How can a helical binder fit a site where hydrophobic side chains, charged groups and backbone hydrogen-bonding partners lie close together? The strands and loops of this target, a SnoaL-like domain-containing protein, pose that problem for an 85-residue minibinder.

Target sequence: MELPKVVARFVETQNNYDSKAYTECFTESAIVHDEGKVHTGKHEIRQWIEHANEAYQSSMEPLKYEESGSTGVLTARVSGTFPGSPIVLQFHLGLANDLIDSLKVAG

Starting binder: MSERERREARIRQIRRLLPATKAKLRELARNMEDTFRELMKAKREGDAAGIEDYQFLHEAAAHFFDPFANGYIGLLEELPRLLAA

Predicted complex (target, then binder):
Amino acid sequence: MELPKVVARFVETQNNYDSKAYTECFTESAIVHDEGKVHTGKHEIRQWIEHANEAYQSSMEPLKYEESGSTGVLTARVSGTFPGSPIVLQFHLGLANDLIDSLKVAG
Amino acid sequence: MSERERREARIRQIRRLLPATKAKLRELARNMEDTFRELMKAKREGDAAGIEDYQFLHEAAAHFFDPFANGYIGLLEELPRLLAA
Repeated sequence: MELPKVVARFVETQNNYDSKAYTECFTESAIVHDEGKVHTGKHEIRQWIEHANEAYQSSMEPLKYEESGSTGVLTARVSGTFPGSPIVLQFHLGLANDLIDSLKVAG
Repeated sequence: MSERERREARIRQIRRLLPATKAKLRELARNMEDTFRELMKAKREGDAAGIEDYQFLHEAAAHFFDPFANGYIGLLEELPRLLAA
């Protein structure tokens, strides 16, 4: 599967549980929408992913990527220690200058 | 790893997951309430961007609630069976 470089890095850093490298995939002012909450900027995004990794050790298997202009939707199977694993999720990505400027996580 | 060791490891995992999953369900419920309140406010004020944003956030919180709830129930069912083995 062909992914933009930053999207491939996003998946790789999630699967390595490298929260610092994961956060570097985002712009300084990036916004993440997940589970009904908003995380704004790299500091909040790093805290968010550190908590998620600690709680659930989730990994992503890319299934499909659909791109339109500067946006893309990554469909991935997410496995982790959470009950009900695995689950298929859609990651709605807004890209800017080869970085992620917005992420909305949906089912 | 022996059957006994696998069972004991799973028991430890469930004991960690139960309070964590319960806390997640409470968080999702709060997020559903908060986003609903903000959505109603945006509608009253004619805030089109707010309507779109809070509709998405509310639906996301609600969407994640059921899998975690079903998973929590599954853990509550599994633990006694492992302890009785």

All structures and outcomes here are computed, and none has been confirmed by experiment. Mutations are always in the binder, and each mutant is compared with the parent sequence, the best design so far.

## Mutant 1

Problem: What does L75M, a more flexible side chain in helix 2, change?

Solution: The mutant scores about level with the parent sequence, so Leu75 stays. Both side chains rest against target Pro83, apparently doing the same hydrophobic job.

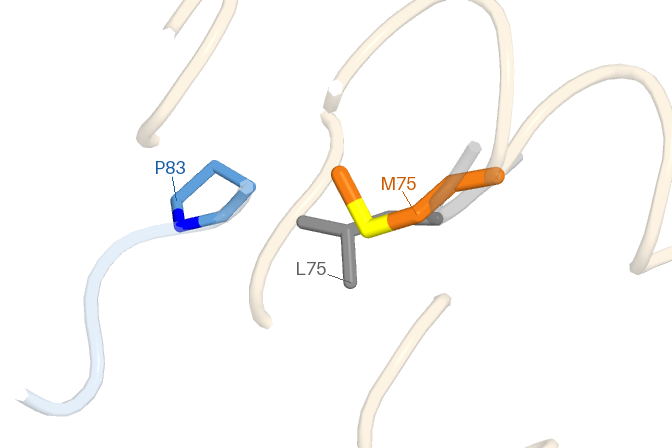
L75M beside target Pro83, with the old side chain gray, the new one orange and the target blue. Only one of the repeated predictions is pictured each time, with dashes for its possible hydrogen bonds; the description keeps to bonds found in a majority of the models.

## Mutant 2

Problem: Can one polar residue replace another in helix 1, as in N31T?

Solution: It scores far below the parent sequence, with no reliable placement on the target. Binder Asn31 hydrogen-bonds to the backbone of target Glu35 and contacts Gly36 and Lys37. Shorter, branched threonine probably cannot reproduce that amide's bond.

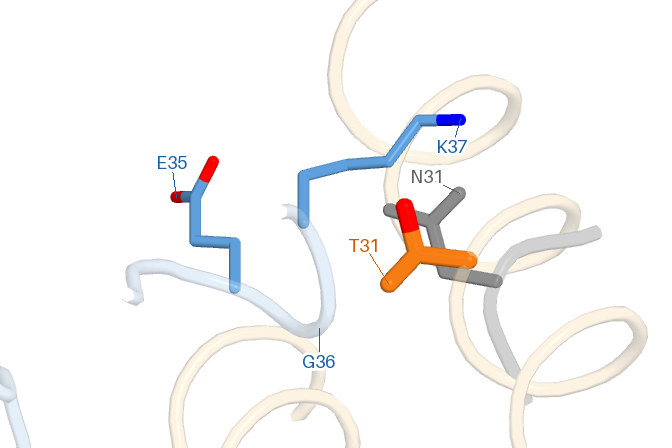
N31T overlaid on the earlier pose, near target Glu35, Gly36 and Lys37.

## Mutant 3

Problem: How do G71A, G74E and E77K fare together in helix 2?

Solution: They underperform heavily in silico, leaving the complex uncertain. Binder Gly71 only grazes target Pro83, and the other two have no stable partner, so the contacts do not explain the drop.

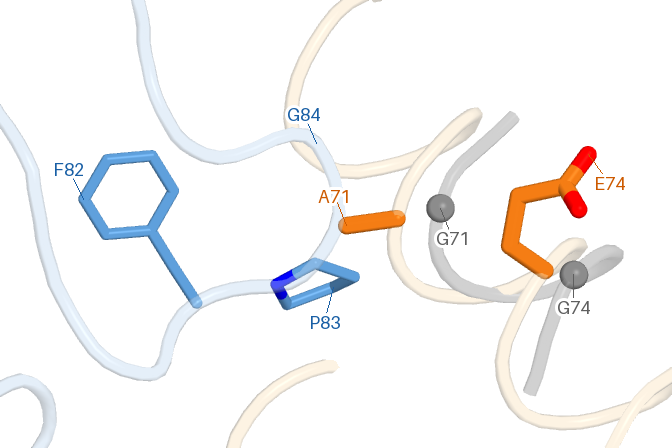
G71A and G74E overlaid on the earlier pose, near target Phe82, Pro83 and Gly84.

## Mutant 4

Problem: What follows from H63F, a change of ring in helix 2?

Solution: The mutant scores far above the parent sequence and replaces it. Binder His63 contacts only target Gly107, whereas Phe63 also reaches Ile87 and Leu89. These hydrophobic strand residues likely suit a nonpolar ring better than a polar imidazole.

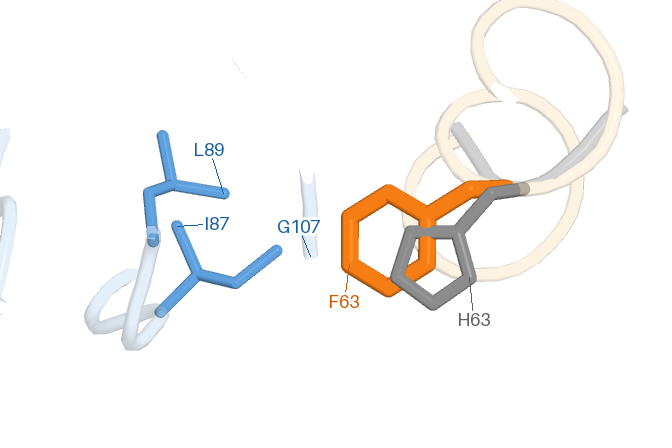
H63F with target Ile87, Leu89 and Gly107.

## Mutant 5

Problem: What happens when L17V in helix 1 joins F56R and F64Y in helix 2?

Solution: The mutant falls far below the parent sequence and cannot be placed confidently. Binder Phe56 normally covers target His33, Lys104 and Ala106, while Phe64 meets target Glu35, Leu89 and Val105. Arginine may repel Lys104, or tyrosine may bury an unpaired hydroxyl, but neither mutation is isolated.

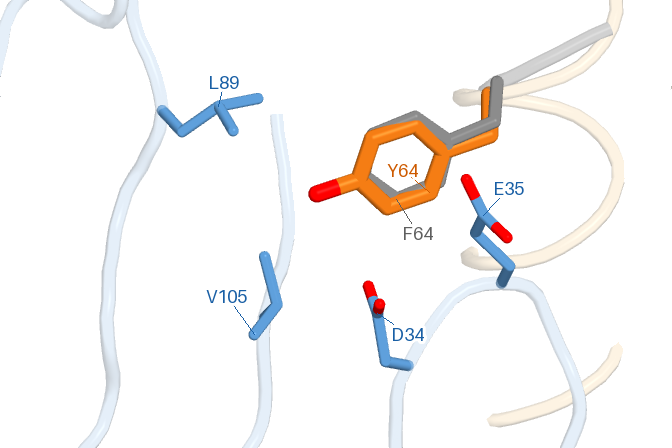
F64Y overlaid on the earlier pose, near target Glu35, Leu89 and Val105.

## Mutant 6

Problem: How does T35S in helix 1 combine with two new charges in helix 2, F56E and A61K?

Solution: The combination greatly underperforms in silico, with no dependable pose. It removes the Phe56 ring and puts a long lysine where alanine just brushes target Glu35 and Gly36. Lost packing and crowding are both plausible causes.

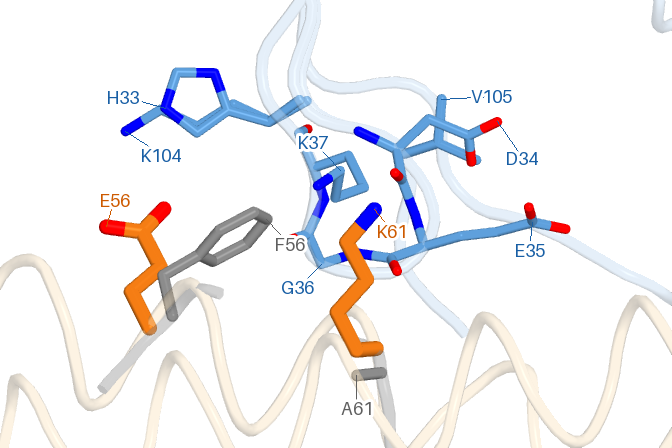
F56E and A61K overlaid on the earlier pose, near target His33, Glu35, Gly36 and Lys104.

## Mutant 7

Problem: What comes of three larger side chains, Q13F in helix 1 with A61R and L75F in helix 2?

Solution: This mutant scores far below the parent sequence, and its placement is unresolved. Binder Gln13 skims target Thr81, and binder Leu75 leans on target Pro83. Position 61 may again lack room for a long cation, though either new ring could contribute.

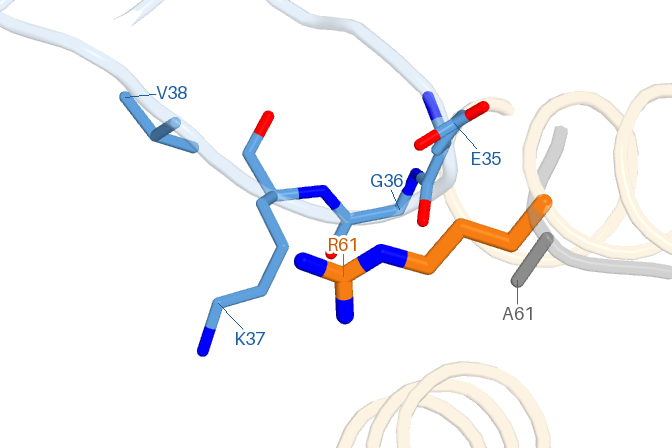
A61R overlaid on the earlier pose, near target Glu35 through Val38.

## Mutant 8

Problem: Where does L17A in helix 1 rank when combined with F68Y and L75A in helix 2?

Solution: It scores below the parent sequence. Binder Tyr68 keeps the ring's contacts with target Tyr56, Phe82 and Pro83 and adds a hydrogen bond to Tyr56. However, binder positions 21 and 75 lose target Pro83, and binder Lys24 stops packing against target Glu35. Those losses may outweigh the new bond.

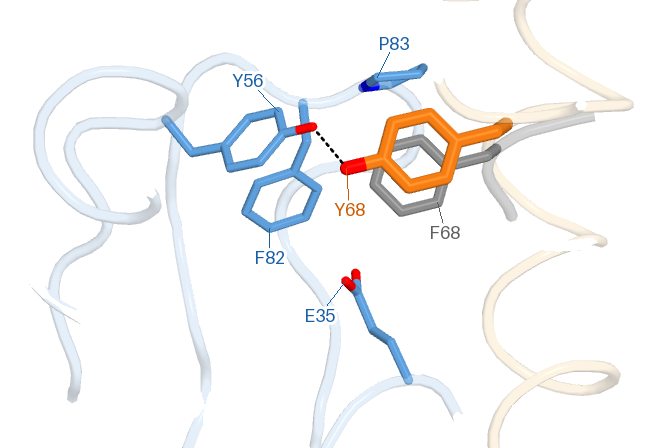
F68Y with target Tyr56, Phe82 and Pro83.

## Mutant 9

Problem: Does H58F, another ring swap in helix 2, make a difference?

Solution: It roughly ties in silico and is not kept. Neither ring steadily touches the target, which may explain the tie. Elsewhere, binder Asp53 gains a hydrogen bond to target His33, while binder Lys24 loses packing with target Glu35.

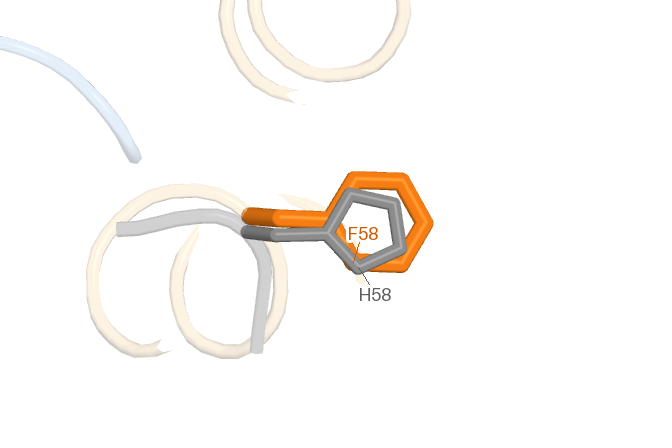
H58F, with no target residue close enough to draw.

## Mutant 10

Problem: What is the effect of T21W and T35Q in helix 1 plus A60Y in helix 2?

Solution: Together they score far below the parent sequence and yield no trustworthy complex. Binder Thr21 lies against target Pro83, and binder Ala60 lightly touches target Gly36 and Val105. A large ring could crowd either spot.

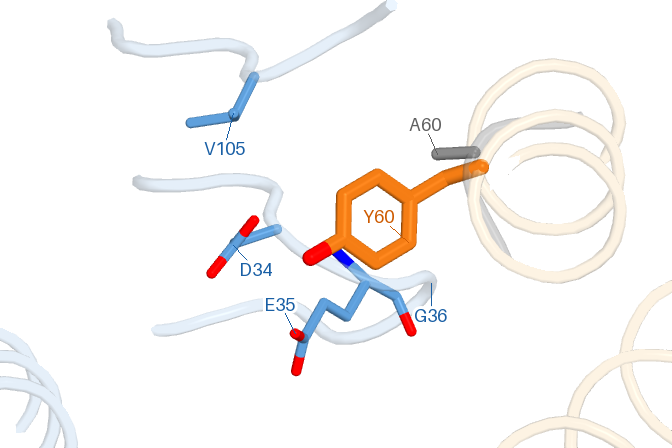
A60Y overlaid on the earlier pose, near target Glu35, Gly36 and Val105.

## Mutant 11

Problem: How do L17S and N31D in helix 1 perform alongside A60L in helix 2?

Solution: They underperform sharply in silico, and the pose is doubtful. Aspartate lacks the amide donor of binder Asn31 and brings negative charge near target Glu35. Leucine may also be too large at position 60, so the cause remains open.

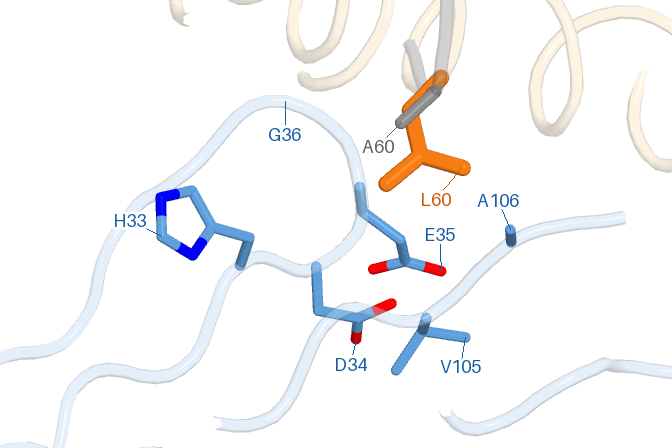
A60L with target Glu35, Gly36 and Val105.

## Mutant 12

Problem: What does adding one hydroxyl to helix 2, through A60S, do?

Solution: The mutant outperforms the parent sequence in silico and is carried forward. Binder Ser60 hydrogen-bonds to the backbone of target Glu35, which alanine's methyl cannot do. Serine seems small enough to fit, and it comes out ahead even though binder Lys24 loses packing against Glu35.

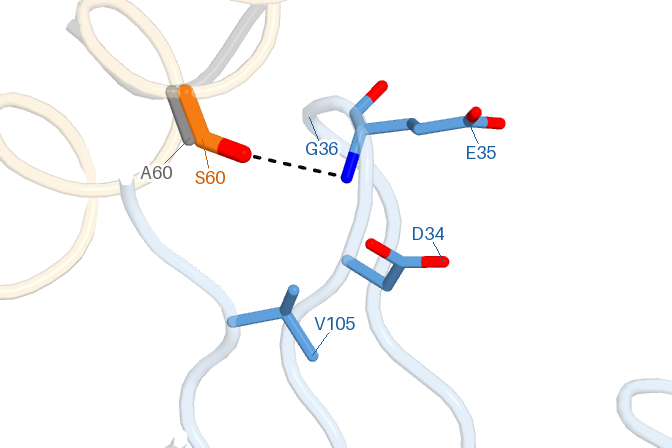
A60S with target Asp34, Glu35, Gly36 and Val105.

## Mutant 13

Problem: How does K24Y, exchanging a charge for a ring in helix 1, compare?

Solution: It scores far below the parent sequence. Binder Lys24 forms a salt bridge with target Glu35 and touches target Tyr56. Tyr24 hydrogen-bonds to and rests against Glu35, but a neutral partner appears to be a poor substitute for the charge pair.

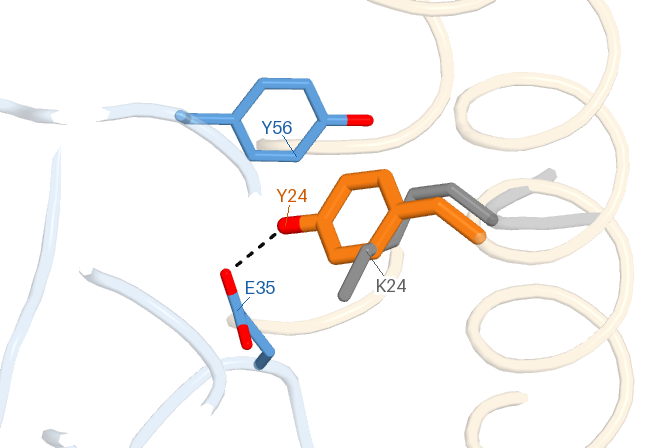
K24Y with target Glu35 and Tyr56.

## Mutant 14

Problem: What happens when F63N puts a small amide in helix 2?

Solution: The mutant underperforms in silico. Asn63 keeps none of the ring's contacts with target Ile87, Leu89 and Gly107, and binder Phe68 slips off target Pro83. This supports the idea that position 63 needs hydrophobic bulk.

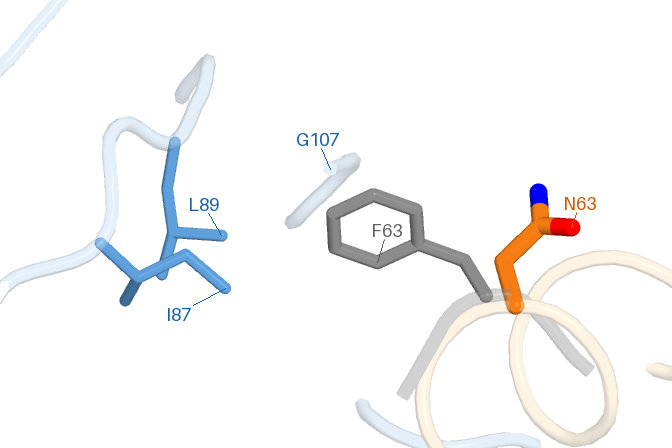
F63N with target Ile87, Leu89 and Gly107.

## Mutant 15

Problem: What results from D53E, P67F and G71N, all in helix 2?

Solution: Scoring far above the parent sequence, this mutant takes its place. Binder Glu53 hydrogen-bonds to and presses against target His33, which aspartate scarcely reaches. Phe67 adds target Phe82 and Gly84 to proline's contact with Ile87, and removing proline may steady the helix. Asn71 settles against target Pro83 and Gly84, while binder Thr35 gains packing with target Gly36. No single mutation can be credited.

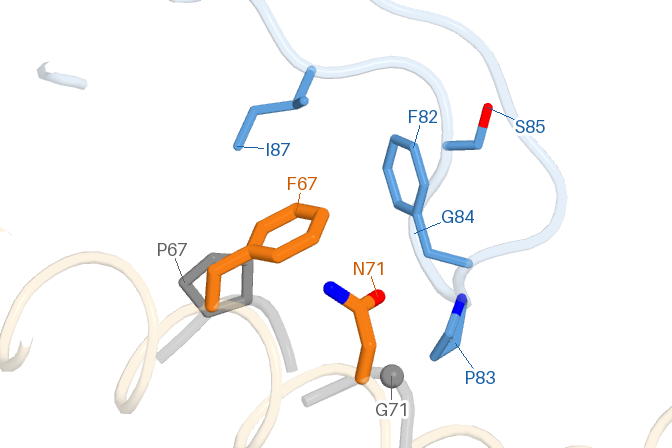
P67F and G71N with target Phe82, Pro83, Gly84 and Ile87.

## Mutant 16

Problem: How does helix 2 respond to L57M, S60R and F63H?

Solution: The mutant underperforms by a wide margin in silico, and all three positions lose steady contact. Gone are Leu57's packing with target His33 and Gly36 through Val38, Ser60's bonds to the target backbone at Glu35 and Val105, and Phe63's hydrophobic contacts. Arginine may be too large for serine's place, but its share is unknown.

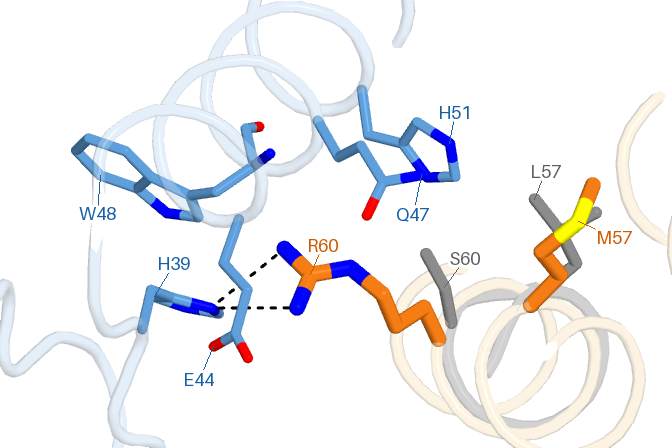
S60R and L57M, with the old binder overlaid on the new pose, near target His39, Glu44, Gln47, Trp48 and His51.

## What the predictions favor

The best design is mutant 15, which carries D53E, A60S, H63F, P67F and G71N and scores far above the start.

Its sequence: MSERERREARIRQIRRLLPATKAKLRELARNMEDTFRELMKAKREGDAAGIEEYQFLHESAAFFFDFFANNYIGLLEELPRLLAA

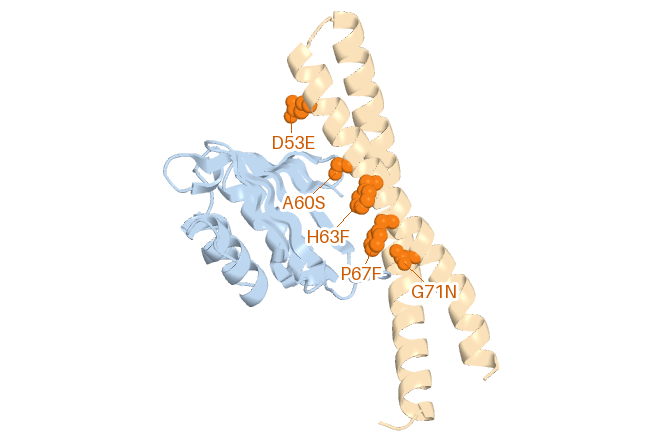
The final complex, with the target pale blue, the binder pale orange and side chains that differ from the start as orange spheres.

The predictions favor a hydrophobic face on helix 2. Binder Phe63, Phe64, Phe67 and Phe68 cover target Phe82, Pro83, Ile87 and Leu89, with the clearest evidence for Phe63. Binder Phe56 and Leu57 extend that face toward target His33, and either leucine or methionine serves at position 75.

Around target Glu35, they favor specific polar partners: binder Lys24 for the charge, and Asn31 and a small Ser60 for the backbone. Binder Glu53 and Asn71 are supported only as a set with Phe67.

The models argue against replacing binder Lys24 or Asn31, or making position 63 polar. Bulky residues at 60 or 61 and charges at 56 also look unfavorable, though that evidence comes only from combined mutations.